A glutamate sat amid the aromatic side chains of the binding site, placing a negative charge beside a largely hydrophobic surface. It belonged to the target, a 4'-phosphopantetheinyl transferase superfamily protein from Mucilaginibacter.

Target sequence, possibly one domain of the protein: MTISAGNDIVDLQAIDTARTSDPRFYSKFITGPEIELRSLPELADMPTERFVWLLWSVKESVYKFEQRHNPGLVFSPSKIIVGHITPVLSMPLATNGPIEGKGFDEQPCYKSTMAFNQHTFYSRSIITNRYIVTVVNNSDHFENMYWGVKPIDNSSPAYQSIQVREFIIKKLGAFFESNQLNIIKTSSGCPVLHDGLAETTIPVSLAHHGQYVAYAFHLAGA

Starting design, an 87-residue minibinder: MSKEEKKEELFDILDELEEKEEKDPKKVLEYLKKNFYEKLLEFVESDEDIPEKFFNKMNYYGYRAFIKGAFDKKELIEDLKEIIRSI

Predicted complex (target, then binder):
Amino acid sequence: MTISAGNDIVDLQAIDTARTSDPRFYSKFITGPEIELRSLPELADMPTERFVWLLWSVKESVYKFEQRHNPGLVFSPSKIIVGHITPVLSMPLATNGPIEGKGFDEQPCYKSTMAFNQHTFYSRSIITNRYIVTVVNNSDHFENMYWGVKPIDNSSPAYQSIQVREFIIKKLGAFFESNQLNIIKTSSGCPVLHDGLAETTIPVSLAHHGQYVAYAFHLAGA
Amino acid sequence: MSKEEKKEELFDILDELEEKEEKDPKKVLEYLKKNFYEKLLEFVESDEDIPEKFFNKMNYYGYRAFIKGAFDKKELIEDLKEIIRSI
């Protein structure tokens, strides 16, 4: 198994609740069996739009994770099958400011498992009243997965791109003795850390939506 | 027109798109379907020679446009430029 990174962020103030709840919309990426996951007692209080966007965030995160290893991968979200969703630590988050972490042992979140192309993927999702942030891995271990989410003042794509890169570089600066850190694209088009001298092997994933940006990266032995 | 000149024309279309103020993801994709695809088809000898990566990328950005209502135009352009370099 090779390492990678995949994440997503959904600004819950930037979605259309009525459109989201329409089966003609969500059937484009959610299967019938997946809809039935809403009948689980632990998900009974989750509004339909949060459930739909949780599943989208998981599926897009799996695609971003896997495309690093498979540059010809077709995005087929109905083939990324969420099989199980479990809440962990049900205490609510107290802040709307930036949140960063290493692993998810101290965070209230949802765990999901996904099947795609005979492989199993795992996710951790933090859901607040303002956003959903999701990080995936190809193992059920997140202790070496770094992540962050922060609000931004402008939702334009150019501003989002600048803000998320600044956000992850500030964090990565804690691990590298370089003032030339940058995020570049590999020949396959996936983001990776460049340390000023060379492209590193550190996979990164960047996400933005509405007024939120989020990063994830895997760094073992730091 | 030589293959090198046709390839440069493809790059020119993407550079023009990057400079446009249009940010609506659906309009960006429609521009590419009308302008870039037609020139890519002229570059290859038949419909079957169009790089599979092109259709895969247009599919992904189509999902972004339809579901999330947004994508990074610069990221899309960079992906398409890489496809041109590979042919």

The binder met this glutamate, Glu60, and its surroundings through helix 3. Each trial edited the best design so far, called the reference, and was compared with it. All structures and binding effects here were computed, not measured.

## Trial 1: I67Y

Binder Ile67, on helix 3, rested against target Phe25, Phe29, Trp53 and Trp56. I67Y appeared to impair predicted binding severely. The tyrosine kept the other aromatic partners but lost Trp53, and binder Phe66 came away from target Lys28. A flat, hydroxyl-bearing ring probably fitted this cluster less well than a compact branched chain.

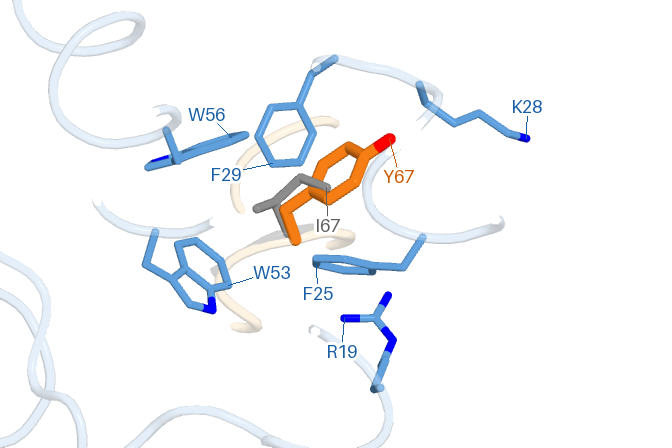
I67Y, with the old side chain gray, the new one orange, and target residues including Phe25, Phe29, Trp53 and Trp56 blue. Each close-up shows one of several predicted models, with close polar atoms joined by dashes; a bond that most other predictions lack is treated as absent in the text.

## Trial 2: I67F/K68Q

Ile67 was edited together with its neighbor Lys68, which formed salt bridges with target Asp8 and Glu60, hydrogen-bonded to the Ile9 backbone and lay against Trp53, Trp56 and His209. Predicted affinity for I67F/K68Q showed a large decline from the reference.

Binder Phe67 gained target Lys28 but lost Trp53, while Gln68 retained only the tryptophans. Both poorer shape and lost charge pairing may have contributed.

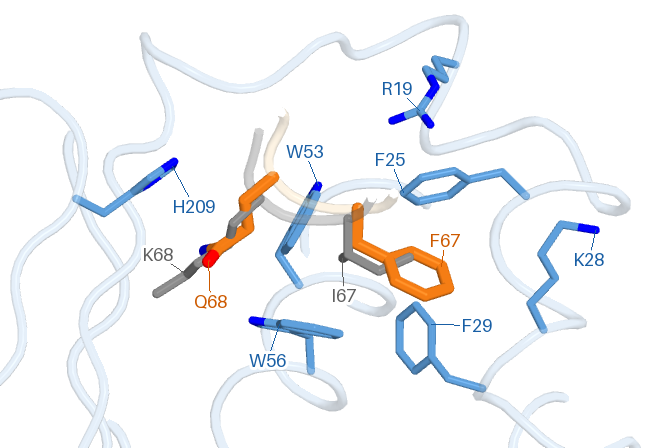
I67F/K68Q among target Phe25, Phe29, Trp53, Trp56 and His209.

## Trial 3: K57N

Binder Lys57, on helix 3, only grazed target Gln67. In this model, K57N appeared to leave the binder better at binding the target, and the variant became the reference.

Asn57 made no lasting contact. Elsewhere, binder Lys53 gained a hydrogen bond and packing with target Ser187, and the binder's Ile67 backbone bonded to target Arg19. The benefit may have been indirect, through a small change in how the helix sat.

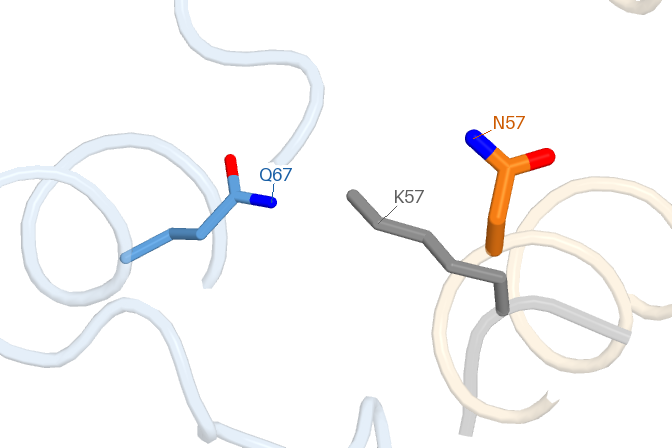
K57N beside target Gln67.

## Trial 4: K68Y

Binder Lys68 still paired with target Asp8 and Glu60, and its backbone bonded to target His209. K68Y appeared to weaken modelled binding. Tyrosine preserved the packing against target Trp53, Trp56 and His209 and hydrogen-bonded to Trp56, but lost the salt bridges and the bonds to Ile9 and His209. Packing apparently could not replace a positive charge between the acids.

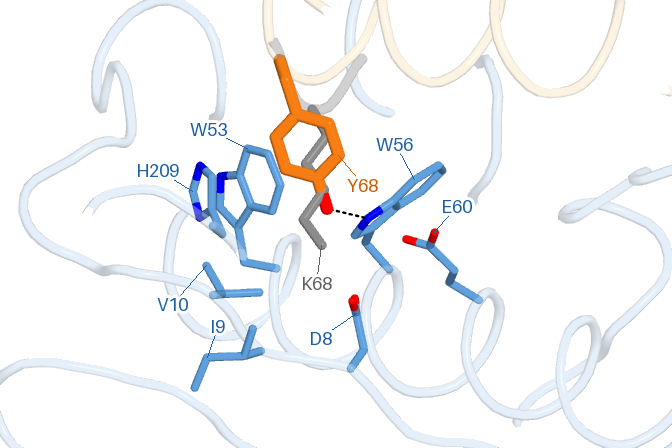
K68Y with target Asp8, Ile9, Trp53, Trp56, Glu60 and His209.

## Trial 5: Y60I/R64Y

On helix 3, binder Tyr60 hydrogen-bonded to target Glu60 and leaned on target Glu60, Tyr63 and Phe75. Binder Arg64 only brushed target Glu60 and His208 in this reference. The affinity prediction for Y60I/R64Y fell far below the reference.

No reliable bound arrangement emerged, so new contacts could not be read. Losing the ring and hydroxyl of Tyr60 was a plausible cause, although the edits were not separated.

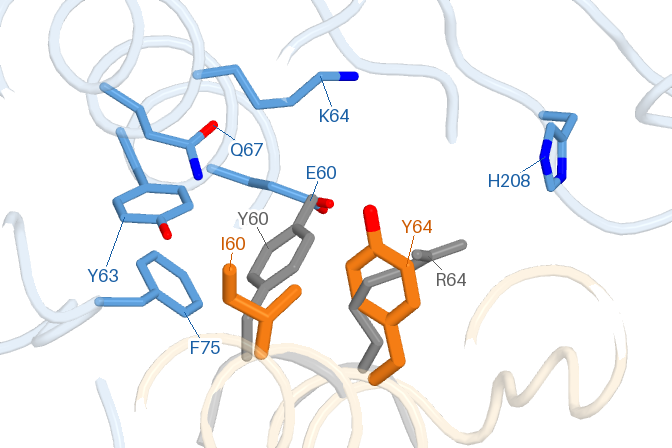
Y60I/R64Y laid onto the earlier design's pose, near target Glu60, Tyr63, Phe75 and His208.

## Trial 6: D72E

Binder Asp72, in the loop after helix 3, lay against target Pro157. In this model, D72E left the binder about as good at binding as before, and it was not kept.

The longer acid also reached target His208. Binder Glu75 traded its salt bridge with target Lys185 for a hydrogen bond to His208, binder Glu82 met target Thr186, and binder Lys53 lost its packing with target Ser187. Gains and losses may have cancelled.

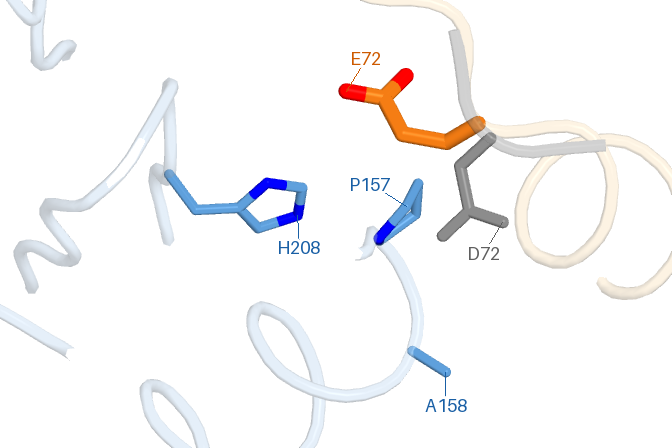
D72E beside target Pro157, Ala158 and His208.

## Trial 7: E82R

Binder Glu82, on helix 4, skimmed target Lys185, Thr186 and Ser187. E82R appeared to have essentially no effect on predicted binding, and the reference stood. Arginine settled against Lys185, bringing positive charges together, so repulsion perhaps offset the added packing.

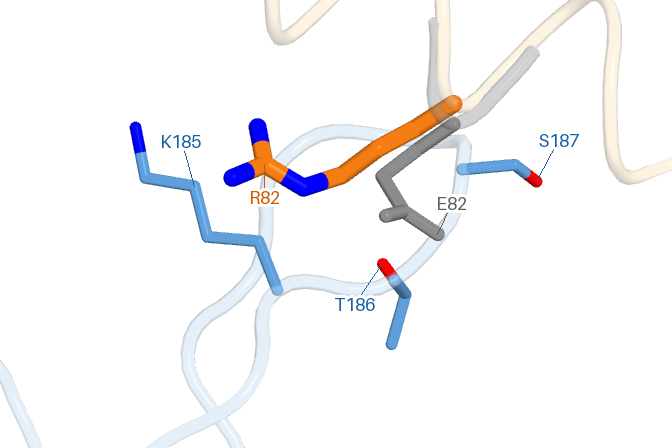
E82R near target Lys185, Thr186 and Ser187.

## Trial 8: E75K/I83F

Also on helix 4, binder Glu75 formed a salt bridge with target Lys185, and binder Ile83 scarcely reached target Ser187. Computed affinity for E75K/I83F declined sharply from the reference.

Binder Lys75 lay against the like-charged Lys185, while Phe83 remained as marginal as the isoleucine. Turning attraction into repulsion seemed the likelier cause, but a cost from the bulkier phenylalanine could not be excluded.

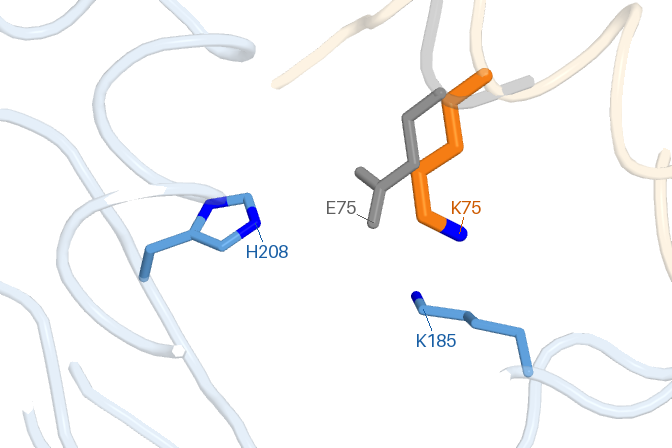
E75K with target Lys185 and His208.

## Trial 9: K68A/E75I

These edits replaced binder Lys68, the partner of target Asp8 and Glu60, and binder Glu75, the partner of target Lys185. In this model, K68A/E75I appeared to leave the binder far worse at binding. The variant could not be placed on the target with confidence. Removing charge pairs from both helices may have left too little to hold it in position.

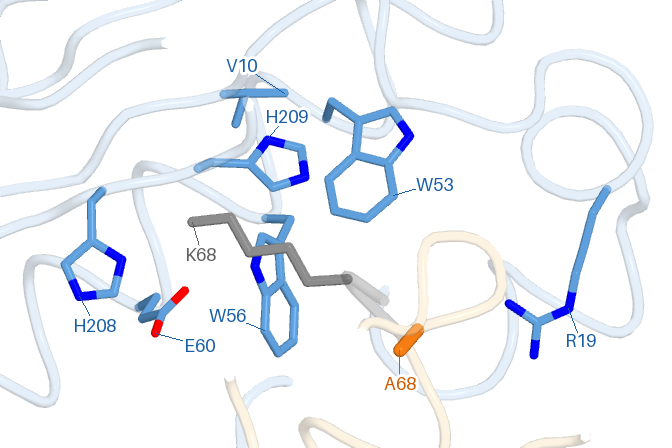
K68A with target Trp53, Trp56, Glu60 and His209.

## Trial 10: N56F

Binder Asn56, on helix 3, hydrogen-bonded to the backbone of target Gly72. N56F appeared to impair predicted binding. The ring lay on target Gly72 and Val74 without that bond, and binder Lys53 lost its packing with target Ser187. The backbone of this target loop seemed better served by a polar partner.

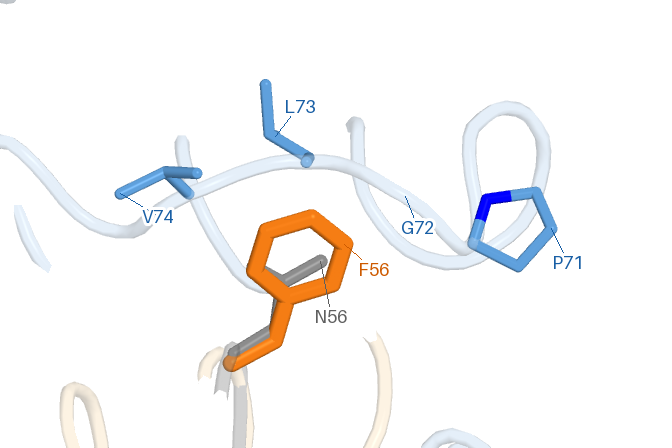
N56F along target Pro71, Gly72, Leu73 and Val74.

## Trial 11: Y63F/F71Y

The binder's Tyr63, on helix 3, contacted target Trp56, Phe75 and Pro77, while its loop residue Phe71 just reached target Pro157. Expected affinity for Y63F/F71Y declined from the reference. One edit removed a hydroxyl and the other added one, yet both positions kept their partners. The contacts did not explain the result.

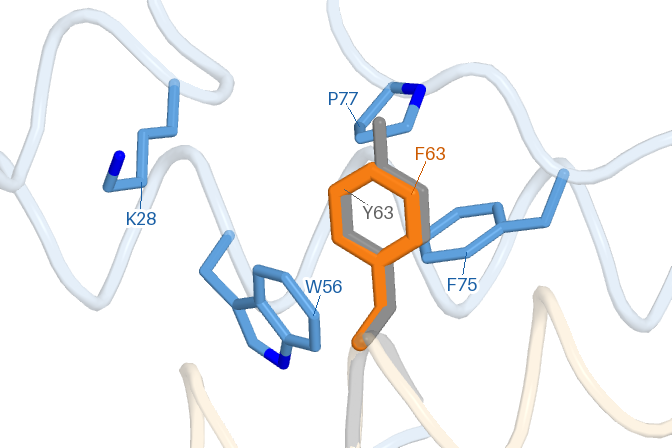
Y63F among target Lys28, Trp56, Phe75 and Pro77.

## Trial 12: I67W

Binder Ile67 now touched target Lys28 as well as the aromatic cluster, and its backbone bonded to target Arg19. In this model, I67W appeared to make the binder much worse at binding.

Tryptophan lost the Arg19 bond and the Trp53 contact, although binder Asn56 and Glu82 gained contacts elsewhere. Tyrosine and phenylalanine had also lost Trp53, which suggested that rings could not seat where isoleucine did.

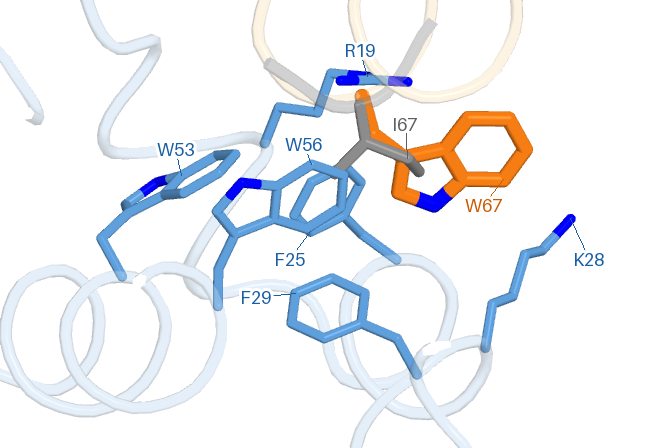
I67W with target Arg19, Phe25, Phe29, Trp53 and Trp56.

## Trial 13: K68E/A70M

Binder Lys68 bridged the target's acids, and Ala70, in the following binder loop, lightly touched target His209. K68E/A70M appeared to impair computed binding greatly.

Binder Glu68 hydrogen-bonded to target Trp56 but put a negative charge near Asp8 and Glu60, and binder Ile67 lost target Arg19 and Lys28. Repulsion probably outweighed anything the new methionine gained by lying against target His208 and His209.

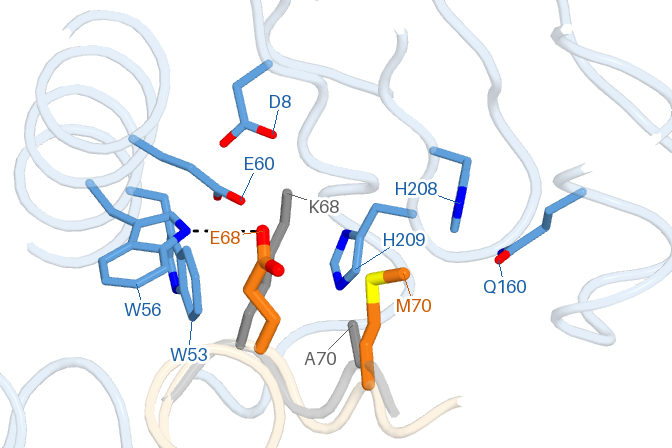
K68E/A70M near target Asp8, Trp56, Glu60, His208 and His209.

## Trial 14: E52Y

Binder Glu52, on helix 3, made only glancing contact with target Gly72. Predicted affinity for E52Y dropped below the reference. Tyrosine found no stable partner, and neighboring Lys53 lost both its hydrogen bond and its packing with target Ser187. The cost may therefore have come through that neighbor.

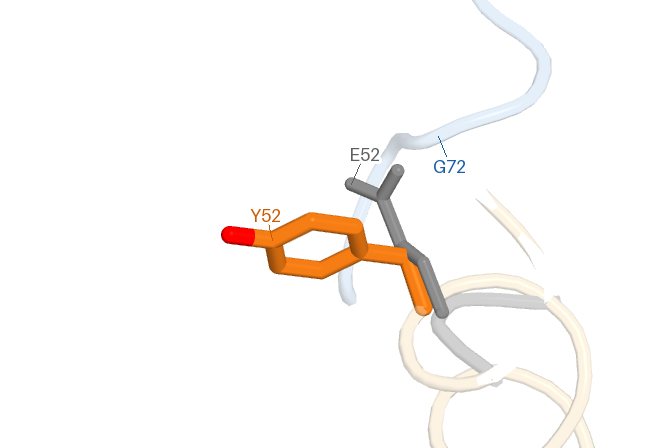
E52Y beside target Gly72.

## Trial 15: K68I/D72W

Binder Lys68, paired with target Asp8 and Glu60, was replaced along with binder Asp72, which rested on target Pro157. In this model, K68I/D72W left the binder far poorer at binding.

Isoleucine kept the lysine's packing but none of its polar bonds. Binder Trp72 covered target Pro157 and His208 and hydrogen-bonded to Gln160 and His208. These and other gains apparently could not make up for the missing lysine, though neither edit was tried alone.

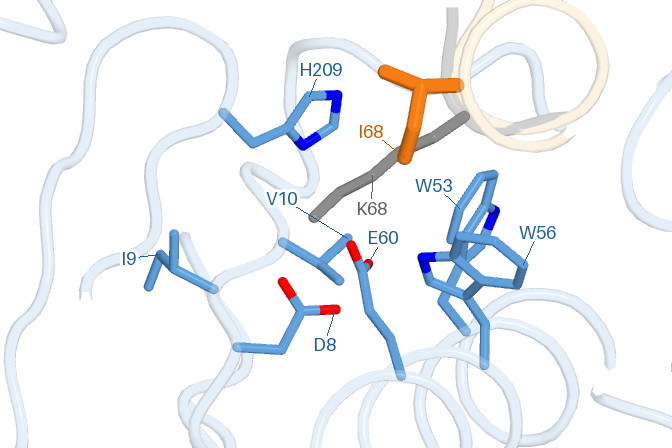
K68I among target Asp8, Ile9, Trp53, Trp56, Glu60 and His209.

## Trial 16: N57R/Y63M

Binder Asn57 had no persistent partner, and binder Tyr63 lay against target Trp56, Phe75 and Pro77. N57R/Y63M appeared to improve predicted binding, and both edits passed into the reference.

Arg57 hydrogen-bonded to the target's Tyr63 and Ser188 backbone and lay along Ser188 and Gly189. Binder Met63 kept Phe75 and Pro77 but not Trp56. Binder Arg64 gained packing with target Glu60 and binder Glu75 bonded to target His208, while binder Lys53 and Ile67 shed some packing. Arginine's long reach and branched polar tip may have supplied bonds that lysine and asparagine had not, and flexible methionine may have eased the fit. Neither edit could be credited alone.

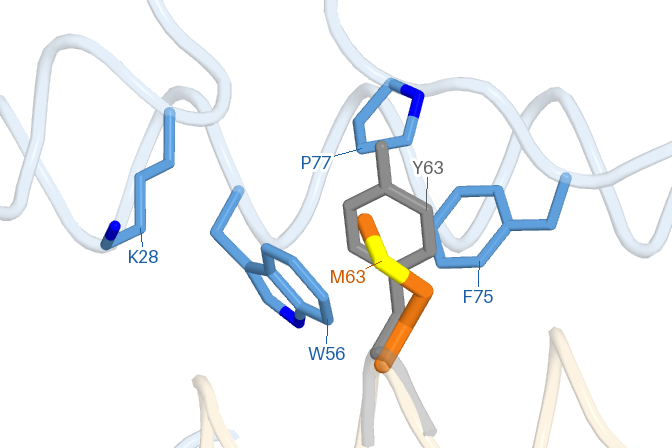
Y63M with target Lys28, Trp56, Phe75 and Pro77.

## Trial 17: N59D

Binder Asn59, on helix 3, hydrogen-bonded to the backbone of target Phe75. Modelled affinity for N59D declined from the reference.

Aspartate held no steady contact. Binder Arg64 and Glu75 lost their hydrogen bonds to target His208, although binder Met63, Phe66 and Ile67 gained packing. The amide had probably donated a hydrogen bond to a backbone carbonyl, which a carboxylate of the same size cannot do.

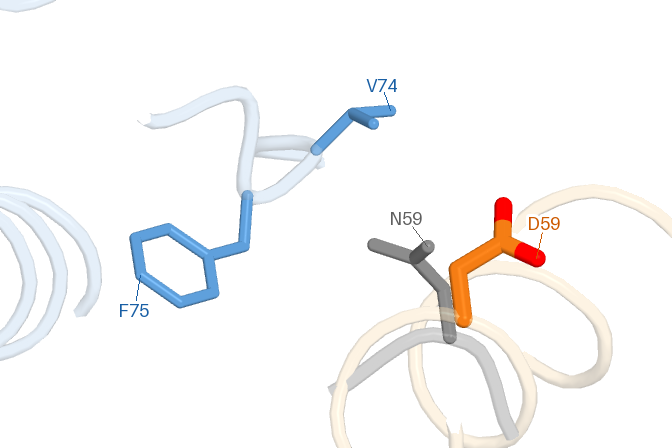
N59D beside target Val74 and Phe75.

## Trial 18: E78G

Binder Glu78, on helix 4, had no regular contact with the target. In this model, E78G appeared to leave the binder neither better nor worse at binding, and it was not kept. Glycine made no lasting contact either, consistent with a position outside the interface.

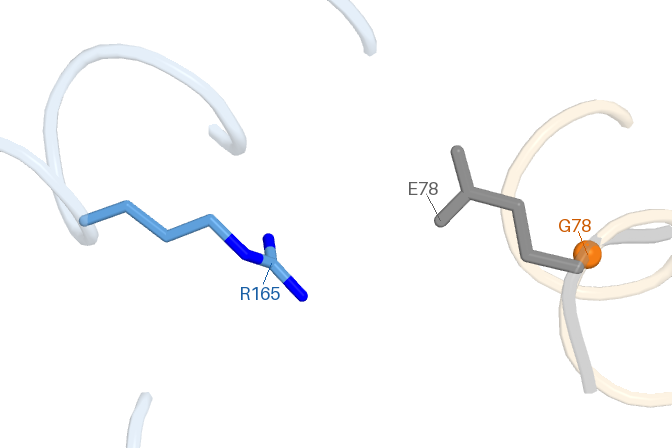
E78G with target Arg165.

## The final design

The best design came from trial 16 and differed from the start by K57R/Y63M, position 57 having passed through asparagine. It was predicted to bind far better than the starting design, and its interface was modelled with confidence.

Final sequence: MSKEEKKEELFDILDELEEKEEKDPKKVLEYLKKNFYEKLLEFVESDEDIPEKFFNRMNYYGMRAFIKGAFDKKELIEDLKEIIRSI

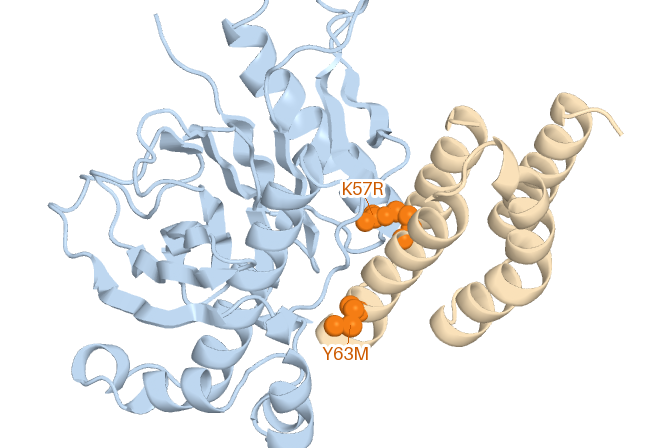
The whole final complex, with the target pale blue, the binder pale orange and the side chains that differ from the start as orange spheres.

## What the predictions favored

Helix 3 carried most of the interface. The predictions favored lysine at binder position 68, with its charge paired to target Asp8 and Glu60 and its chain along the tryptophans. At position 67 they favored compact, aliphatic isoleucine in the target's aromatic cluster. Binder Tyr60 and Arg64 offered a hydroxyl and another positive charge to target Glu60, although they were only tested together.

Earlier in the helix, asparagines at 56 and 59 were preferred as hydrogen-bond partners for the target backbone at Gly72 and Phe75. Arginine at 57 and methionine at 63 were favored as a pair, one reaching target Tyr63 and Ser188, the other lying on Phe75 and Pro77. In support, binder Lys53 bonded to target Ser187, and helix 4 supplied acids, with Glu75 bonding to target Ser161 and His208 and Asp79 pairing with target Lys185. The single edits at binder positions 72, 78 and 82 made little difference.

The predictions argued against aromatic rings at binder positions 52, 56 and 67, an acid at 59, and every replacement tried for Lys68. Less certainly, since the evidence came from paired edits, they also argued against giving up the acid at 75. Added contacts at the rim did not rescue any design that had lost Ile67 or Lys68.